The starting design is a nanobody (VHH) directed at the bacterial pilus assembly protein TadE. Every structure here is a prediction, and every verdict on binding is inferred from those structures, with nothing measured.

Target sequence: MNGLVAVAFLGFLGRLHAAGVQVANTSQSAARAASLTASSSDALVAARDAVESSTLMPRCSGTPVTEMDWQPSSTGSWQGGSVTVTVRCTVDNQSLSGVWTPGSRTISASDTQPIDRYKR

Starting nanobody: QVQLQESGGGLVEAGGSLRLSCLGSGLTPSVIRMGWFRQAPGKEREFVASINWLGGSTNYADSVKGRFTISRDNAKNTVYLQMSSLKPEDTAVYYCAGALAQTDDVWGQGTQVTVSS

Structure prediction before any mutation:
Amino acid sequence: MNGLVAVAFLGFLGRLHAAGVQVANTSQSAARAASLTASSSDALVAARDAVESSTLMPRCSGTPVTEMDWQPSSTGSWQGGSVTVTVRCTVDNQSLSGVWTPGSRTISASDTQPIDRYKR
Amino acid sequence: QVQLQESGGGLVEAGGSLRLSCLGSGLTPSVIRMGWFRQAPGKEREFVASINWLGGSTNYADSVKGRFTISRDNAKNTVYLQMSSLKPEDTAVYYCAGALAQTDDVWGQGTQVTVSS
């Protein structure tokens, strides 16, 4: 009995870590996609498309929430600045432990990328 | 090391069509989004079009909407820019660029497009 509990707990920790890495990778991909667009509205579309086409989708118990913060440069003639994308994925504890387990947890990560600037 | 190589540029009459290709080669970080940019003499480089590699979401500059189409062939690691109804103002060096996972963006060396009237 104690050995089975220990194995299940290690499985839970391993799957939680893997989910965290996957959410982080997805947020990076979404931010990179957002950074190569013409406007903030197009950037959000690109970010959501990247999330919804990612391998993260089946891990979340619903569509992951994608939030974007678009920080344009204040220098006027330069279209630079940054974009930050945050992805939030809710996973059921049962999917992490492999046994009936109540509750869920939200795993989130953010990534920041420079907005493309077309100098030269 | 990932490298981008543009091709398909040349001289074409106004109203004509041209298809640019951008072949990605080298190392294998995942491609996230690919794009086309252009720079006319004496002007700053400007955005033309981009496409998400997996989901296929596209985006175009207002100046080319309805005339240019970006597409990709994932199996060939290639992005295309189909240019139609070309105008002399489309004359520029066209650059391919890519946003990849886990590395800096890559740029090609450019291909010249010249539209004569």
């Amino acid at each position: 009995m104690n050995g089975l509990v220990a194995v299940a707990f290690l499985g839970f920790l391993g799957r939680l870590h893997a989910a965290g890495v996957q959410v982080a990778n997805t947020s990076q991909s979404a931010a990179r996609a957002a950074s190569l667009t013409a406007s903030s509205s197009d950037a959000l579309v690109a970010a959501r498309d990247a999330v919804e086409s990612s391998t993260l989708m089946p891990r979340c118990s619903g569509t992951p929430v994608t939030e974007m913060d678009w920080q344009p440069s204040s220098t006027g003639s330069w279209q630079g600045g940054s974009v930050t994308v945050t992805v939030r994925c809710t996973v059921d504890n049962q999917s992490l432990s492999g046994v009936w387990t109540p509750g869920s947890r939200t795993i989130s990560a953010s990534d920041t990328q420079p907005i493309d600037r077309y100098k030269r | 090391q990932v490298q981008l190589q543009e091709s398909g540029g040349g001289l074409v009459e106004a109203g004509g069509s041209l298809r640019l290709s951008c072949l990605g080669s080298g190392l294998t970080p995942s491609v996230i989004r690919m794009g086309w940019f252009r720079q006319a003499p004496g002007k700053e480089r400007e955005f033309v079009a981009s496409i998400n590699w997996l989901g296929g979401s596209t985006n175009y500059a207002d100046s080319v909407k309805g005339r240019f189409t970006i597409s990709r062939d994932n199996a060939k690691n290639t992005v295309y820019l189909q240019m139609s109804s070309l105008k002399p103002e489309d004359t520029a060096v066209y650059y391919c660029a890519g946003a990849l996972a886990q590395t800096d963006d890559v740029w090609g060396q450019g291909t010249q497009v010249t539209v004569s009237s």

Residues are numbered sequentially along each chain, not by an antibody scheme. The nanobody sits on a helical surface of TadE and the loops beside it. In CDR1, I32 lies against target S29, R32 and A33, while binder R33 reaches target A33 and L36. CDR2 hydrogen-bonds to target L36, A38, D42, A46 and D49, and CDR3 meets target R32 through backbone hydrogen bonds and a salt bridge. Framework residues F37, R45 and F47 rest against target Y118, with the phenylalanines also touching the L36–A38 loop.

Each round makes one change to the template, the best design so far.

## Round 1: N52G

N52G in CDR2 is strongly disfavored by the calculation. The asparagine lies against target D49 and hydrogen-bonds to it and to the backbone of target A46. With glycine, the nanobody cannot be placed reliably. Losing the amide and loosening the loop probably both contribute.

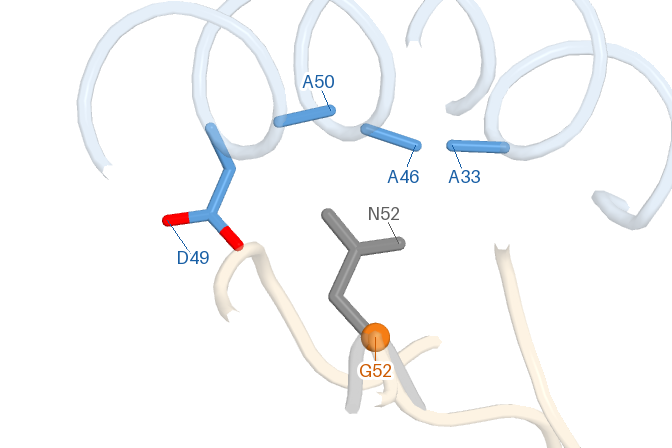
N52G overlaid on the template's pose near target A46 and D49, with the old side chain in gray, the new in orange and target residues in blue. Only one of the repeated predictions is pictured each time, with dashes for its possible hydrogen bonds; a bond that most other predictions lack is treated as absent in the text.

## Round 2: A101N

A101N in CDR3 is predicted to be highly deleterious. The alanine has no consistent contact with TadE, yet the variant has no dependable binding pose. The contacts do not explain this, though asparagine may alter the loop's shape.

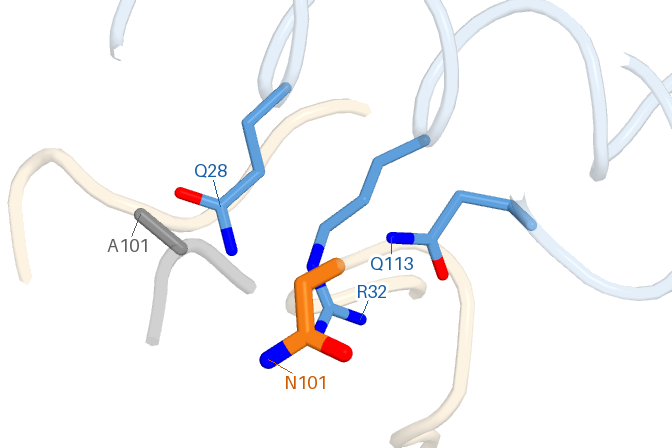
A101N overlaid on the template's pose, with target Q28, R32 and Q113.

## Round 3: A97V

The calculation strongly disfavors A97V, at the base of CDR3. Alanine only grazes target L36, and with valine the placement of the nanobody becomes uncertain. A branched side chain may be too bulky where the loop leaves the framework.

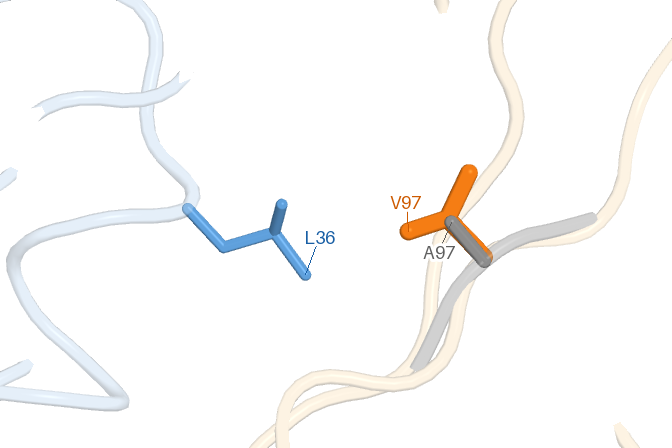
A97V overlaid on the template's pose, with target L36.

## Round 4: R33L

R33L in CDR1 is also predicted to be very deleterious. The arginine rests against target A33 and L36 and hydrogen-bonds to the L36 backbone. Leucine keeps some nonpolar surface but has no side-chain donor, a likely reason that no trustworthy complex emerges.

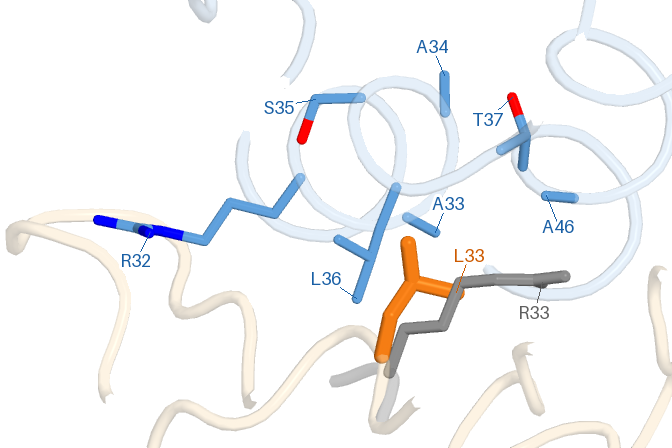
R33L overlaid on the template's pose, with target residues including A33, L36 and T37.

## Round 5: A99L

Changing CDR3 with A99L is heavily disfavored by the calculation. The alanine brushes target R32 and L36, whereas the leucine variant finds no clear pose. The space between these target side chains seems to admit little more than a methyl group.

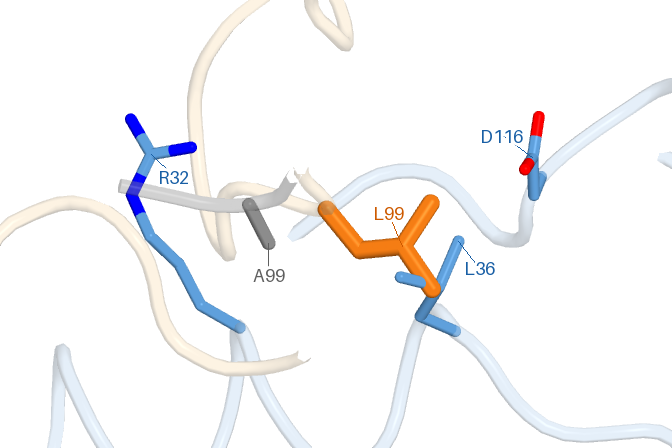
A99L overlaid on the template's pose, with target R32, L36 and D116.

## Round 6: S50Q

For S50Q in CDR2, the predicted effect is severely deleterious. Serine touches target L36 and hydrogen-bonds to its backbone. Glutamine can form hydrogen bonds too, but the modelled complex becomes unreliable, suggesting that the longer side chain overshoots a partner within serine's short reach.

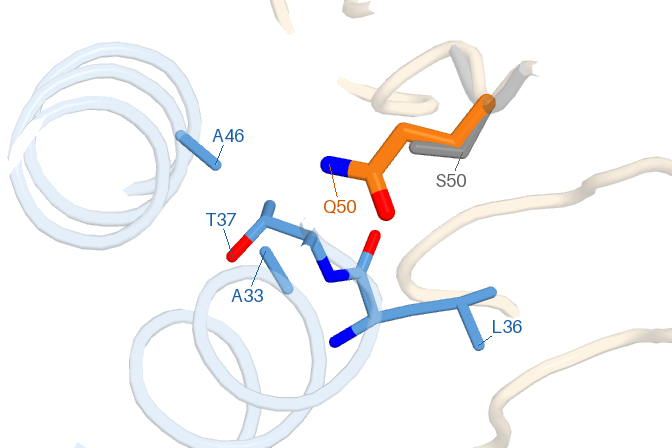
S50Q overlaid on the template's pose, with target A33, L36, T37 and A46.

## Round 7: S57D

S57D in CDR2 is strongly disfavored by the calculation. Serine lies against target D49 and hydrogen-bonds to it through the binder's backbone. Aspartate would put one negative charge beside another, and that repulsion plausibly explains why the variant has no settled pose.

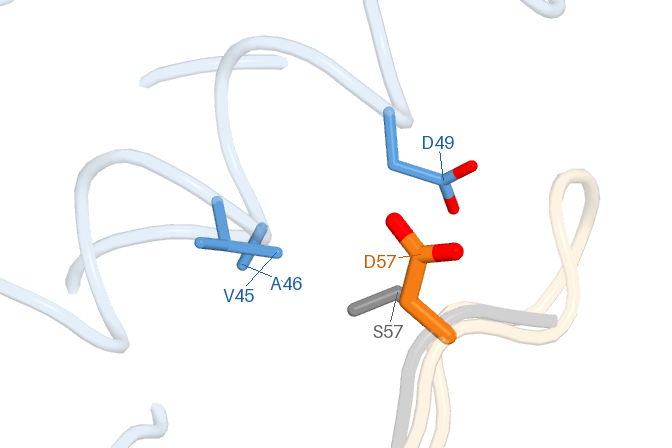
S57D overlaid on the template's pose, with target V45, A46 and D49.

## Round 8: G35V

G35V, at the end of CDR1, is predicted to be highly deleterious. Glycine only skims target L36. Valine makes firmer contact with it, but binder F37 loses its own contact with that leucine. The added bulk appears to displace existing packing, so a new contact need not be a net gain.

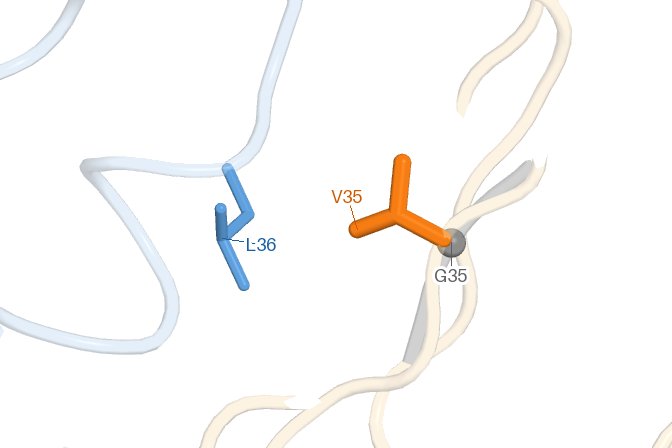
G35V beside target L36.

## Round 9: G56Y

The calculation weighs heavily against G56Y in CDR2. Glycine's backbone hydrogen-bonds to target D49, and with tyrosine the docking is no longer credible. The turn may need backbone angles that suit glycine, or may lie too close to the helix to admit a ring.

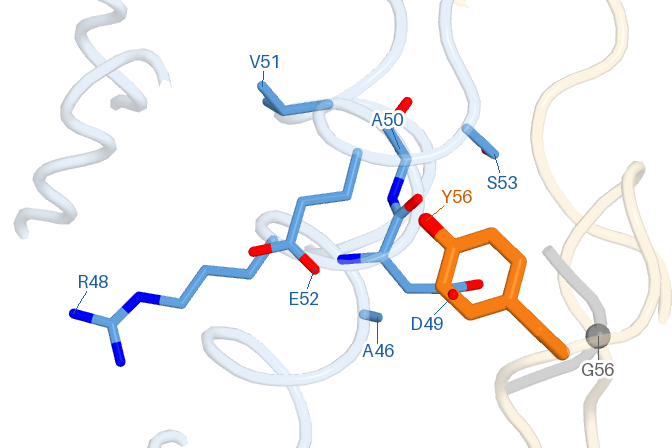
G56Y overlaid on the template's pose, with target residues including D49, A50 and S53.

## Round 10: L100V

L100V in CDR3 is predicted to be beneficial. Valine keeps the backbone hydrogen bond that leucine makes to target R32, and the neighboring binder A99 now sits firmly against that arginine. The shorter, β-branched side chain may help the loop settle closer to it. The L100V design becomes the template.

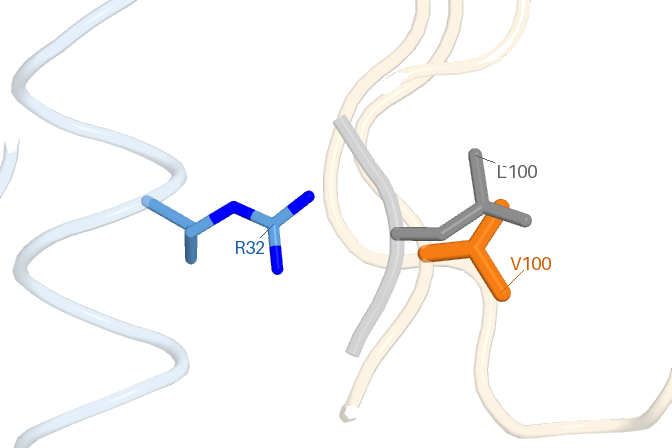
L100V beside target R32.

## Round 11: Q102G

Q102G in CDR3 is strongly disfavored by the calculation. Glutamine has only glancing contact with target R32, too little to explain why the variant lacks a reliable pose. Glycine may add too much flexibility between binder V100 and T103, whose backbones both bond to that arginine.

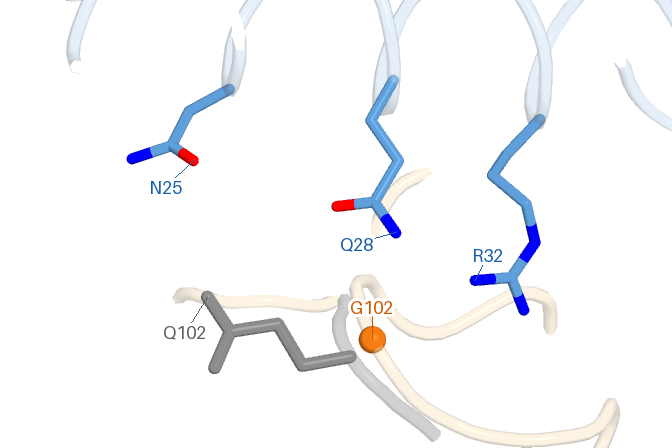
Q102G overlaid on the template's pose, with target N25, Q28 and R32.

## Round 12: A99W

With A99W, the prediction is a large deleterious effect. In this template the CDR3 alanine fits against target R32. Tryptophan could in principle stack with an arginine, but no convincing complex results. As with leucine, there is probably too little room.

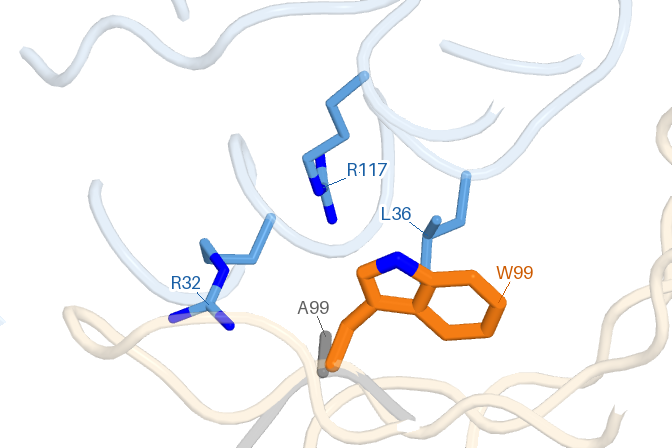
A99W overlaid on the template's pose, with target R32, L36 and R117.

## Round 13: S57N

The calculation favors S57N in CDR2. Asparagine retains serine's contact and backbone hydrogen bond with target D49, and also reaches target V45 and A46. It is about the size of the aspartate tried earlier but neutral, so it likely covers more of the helix without repelling D49. The template now carries S57N and L100V.

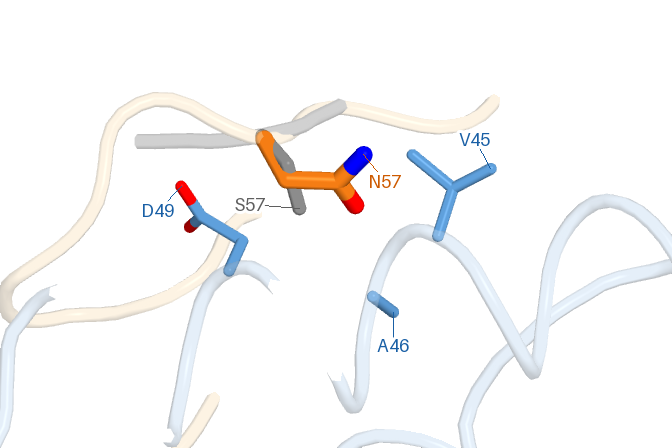
S57N beside target V45, A46 and D49.

## Round 14: D105Y

D105Y in CDR3 is predicted to be severely deleterious. In the current template, the aspartate forms salt bridges with target R32 and R117. Tyrosine removes the charge and adds bulk, and the pose becomes doubtful. These arginines appear to need an acidic partner.

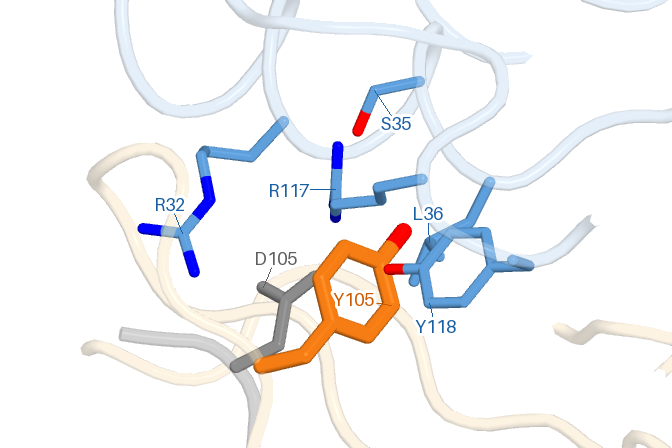
D105Y overlaid on the template's pose, with target residues including R32, R117 and Y118.

## Round 15: R33I

R33I in CDR1 is heavily disfavored by the calculation. The arginine still contacts target A33 and L36 and bonds to the L36 backbone, while isoleucine leaves the nanobody without a well-defined position. Together with R33L, this suggests that nonpolar contact cannot replace arginine's reach and hydrogen bonding.

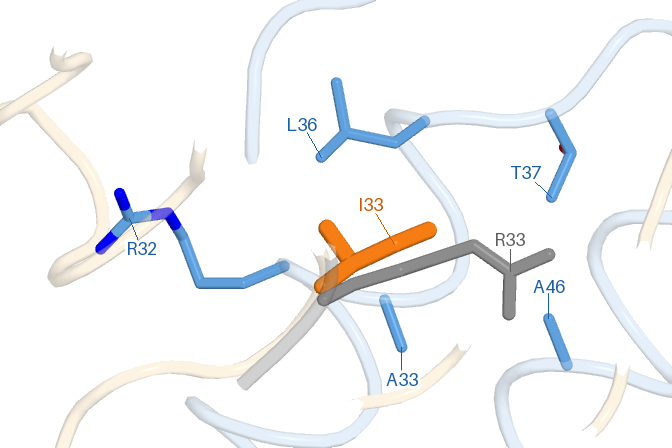
R33I overlaid on the template's pose, with target residues including A33, L36 and T37.

## Round 16: N57W

N57W in CDR2 is predicted to be highly deleterious. Asparagine nestles against target V45, A46 and D49, with its backbone bonded to D49. The tryptophan variant cannot be docked with any certainty, probably because the indole is too large for this spot on the helix.

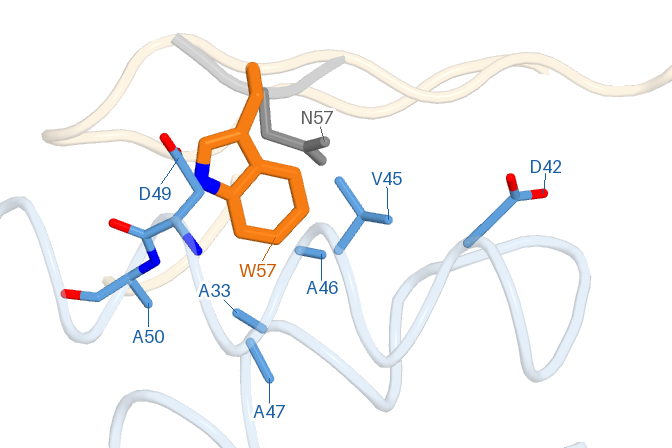
N57W overlaid on the template's pose, with target residues including V45, A46 and D49.

## Round 17: G56H

The calculation strongly disfavors G56H in CDR2. Histidine could offer a polar partner to target D49, which glycine bonds through its backbone, but no dependable pose is found. The matching result with tyrosine points to crowding or strain in the turn.

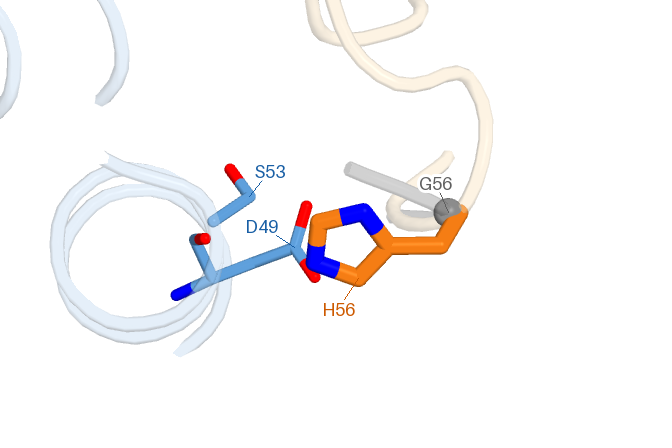
G56H overlaid on the template's pose, with target D49 and S53.

## Round 18: G55D

G55D in CDR2 is predicted to be very deleterious. Glycine lightly touches target D49 and S53, and with aspartate the arrangement of the complex is unclear. Repulsion from D49 is a plausible cause, although losing a glycine from the turn could matter as well.

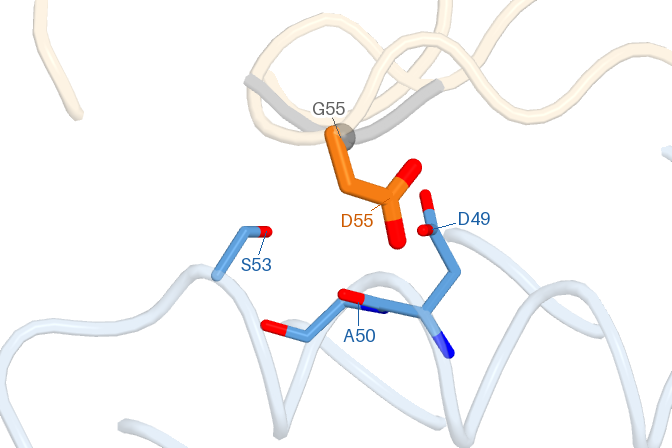
G55D overlaid on the template's pose, with target D49, A50 and S53.

## Round 19: N57Y

N57Y in CDR2 is strongly disfavored by the calculation. Asparagine's fit against target V45, A46 and D49 gives way to a complex that cannot be modelled reliably. Across serine, aspartate, asparagine, tryptophan and tyrosine, the position appears to prefer a compact, uncharged polar side chain.

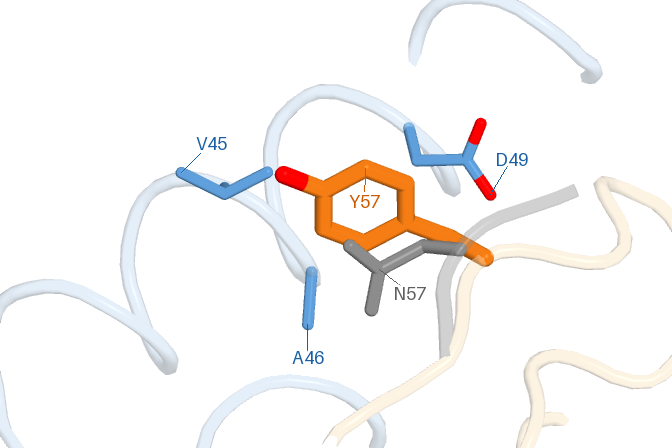
N57Y overlaid on the template's pose, with target V45, A46 and D49.

## The resulting design

The best design overall carries S57N and L100V. It is favored over the starting nanobody by the calculation, and its interface is predicted with confidence.

Final sequence: QVQLQESGGGLVEAGGSLRLSCLGSGLTPSVIRMGWFRQAPGKEREFVASINWLGGNTNYADSVKGRFTISRDNAKNTVYLQMSSLKPEDTAVYYCAGAVAQTDDVWGQGTQVTVSS

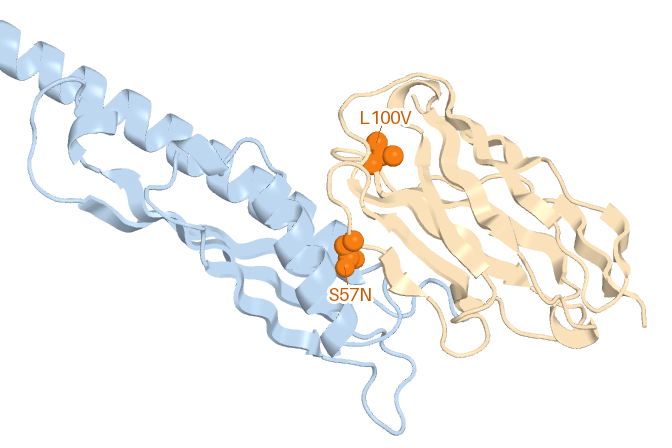
The whole final complex, with TadE in pale blue, the nanobody in pale orange and the changed side chains, N57 and V100, as orange spheres.

## What TadE wants from a binder

Along the helix bearing target V45, A46 and D49, the predictions favor compact, neutral residues that can hydrogen-bond: asparagine at binder 52 and 57, with glycine at 55 and 56. Acids at 55 or 57 and rings at 56 or 57 are disfavored.

Around target L36, they favor arginine at binder 33 and serine at 50 to engage the target's backbone, and small residues at 35 and 97. Aliphatic replacements for binder R33 fare poorly. Binder I32, F37, F47 and N59 also contribute contacts, but are never varied.

At target R32, the predictions favor alanine at binder 99 and valine over leucine at 100, with backbone hydrogen bonds from 100 and 103. Aspartate at binder 105 supplies the counter-charge for target R32 and R117. Binder A101 and Q102 seem worth keeping despite having little direct contact.

Overall, the predictions favor modest adjustments that preserve the hydrogen bonds and salt bridges. They disfavor extra bulk in tight spaces, negative charge near target D49, and the removal of polar anchors.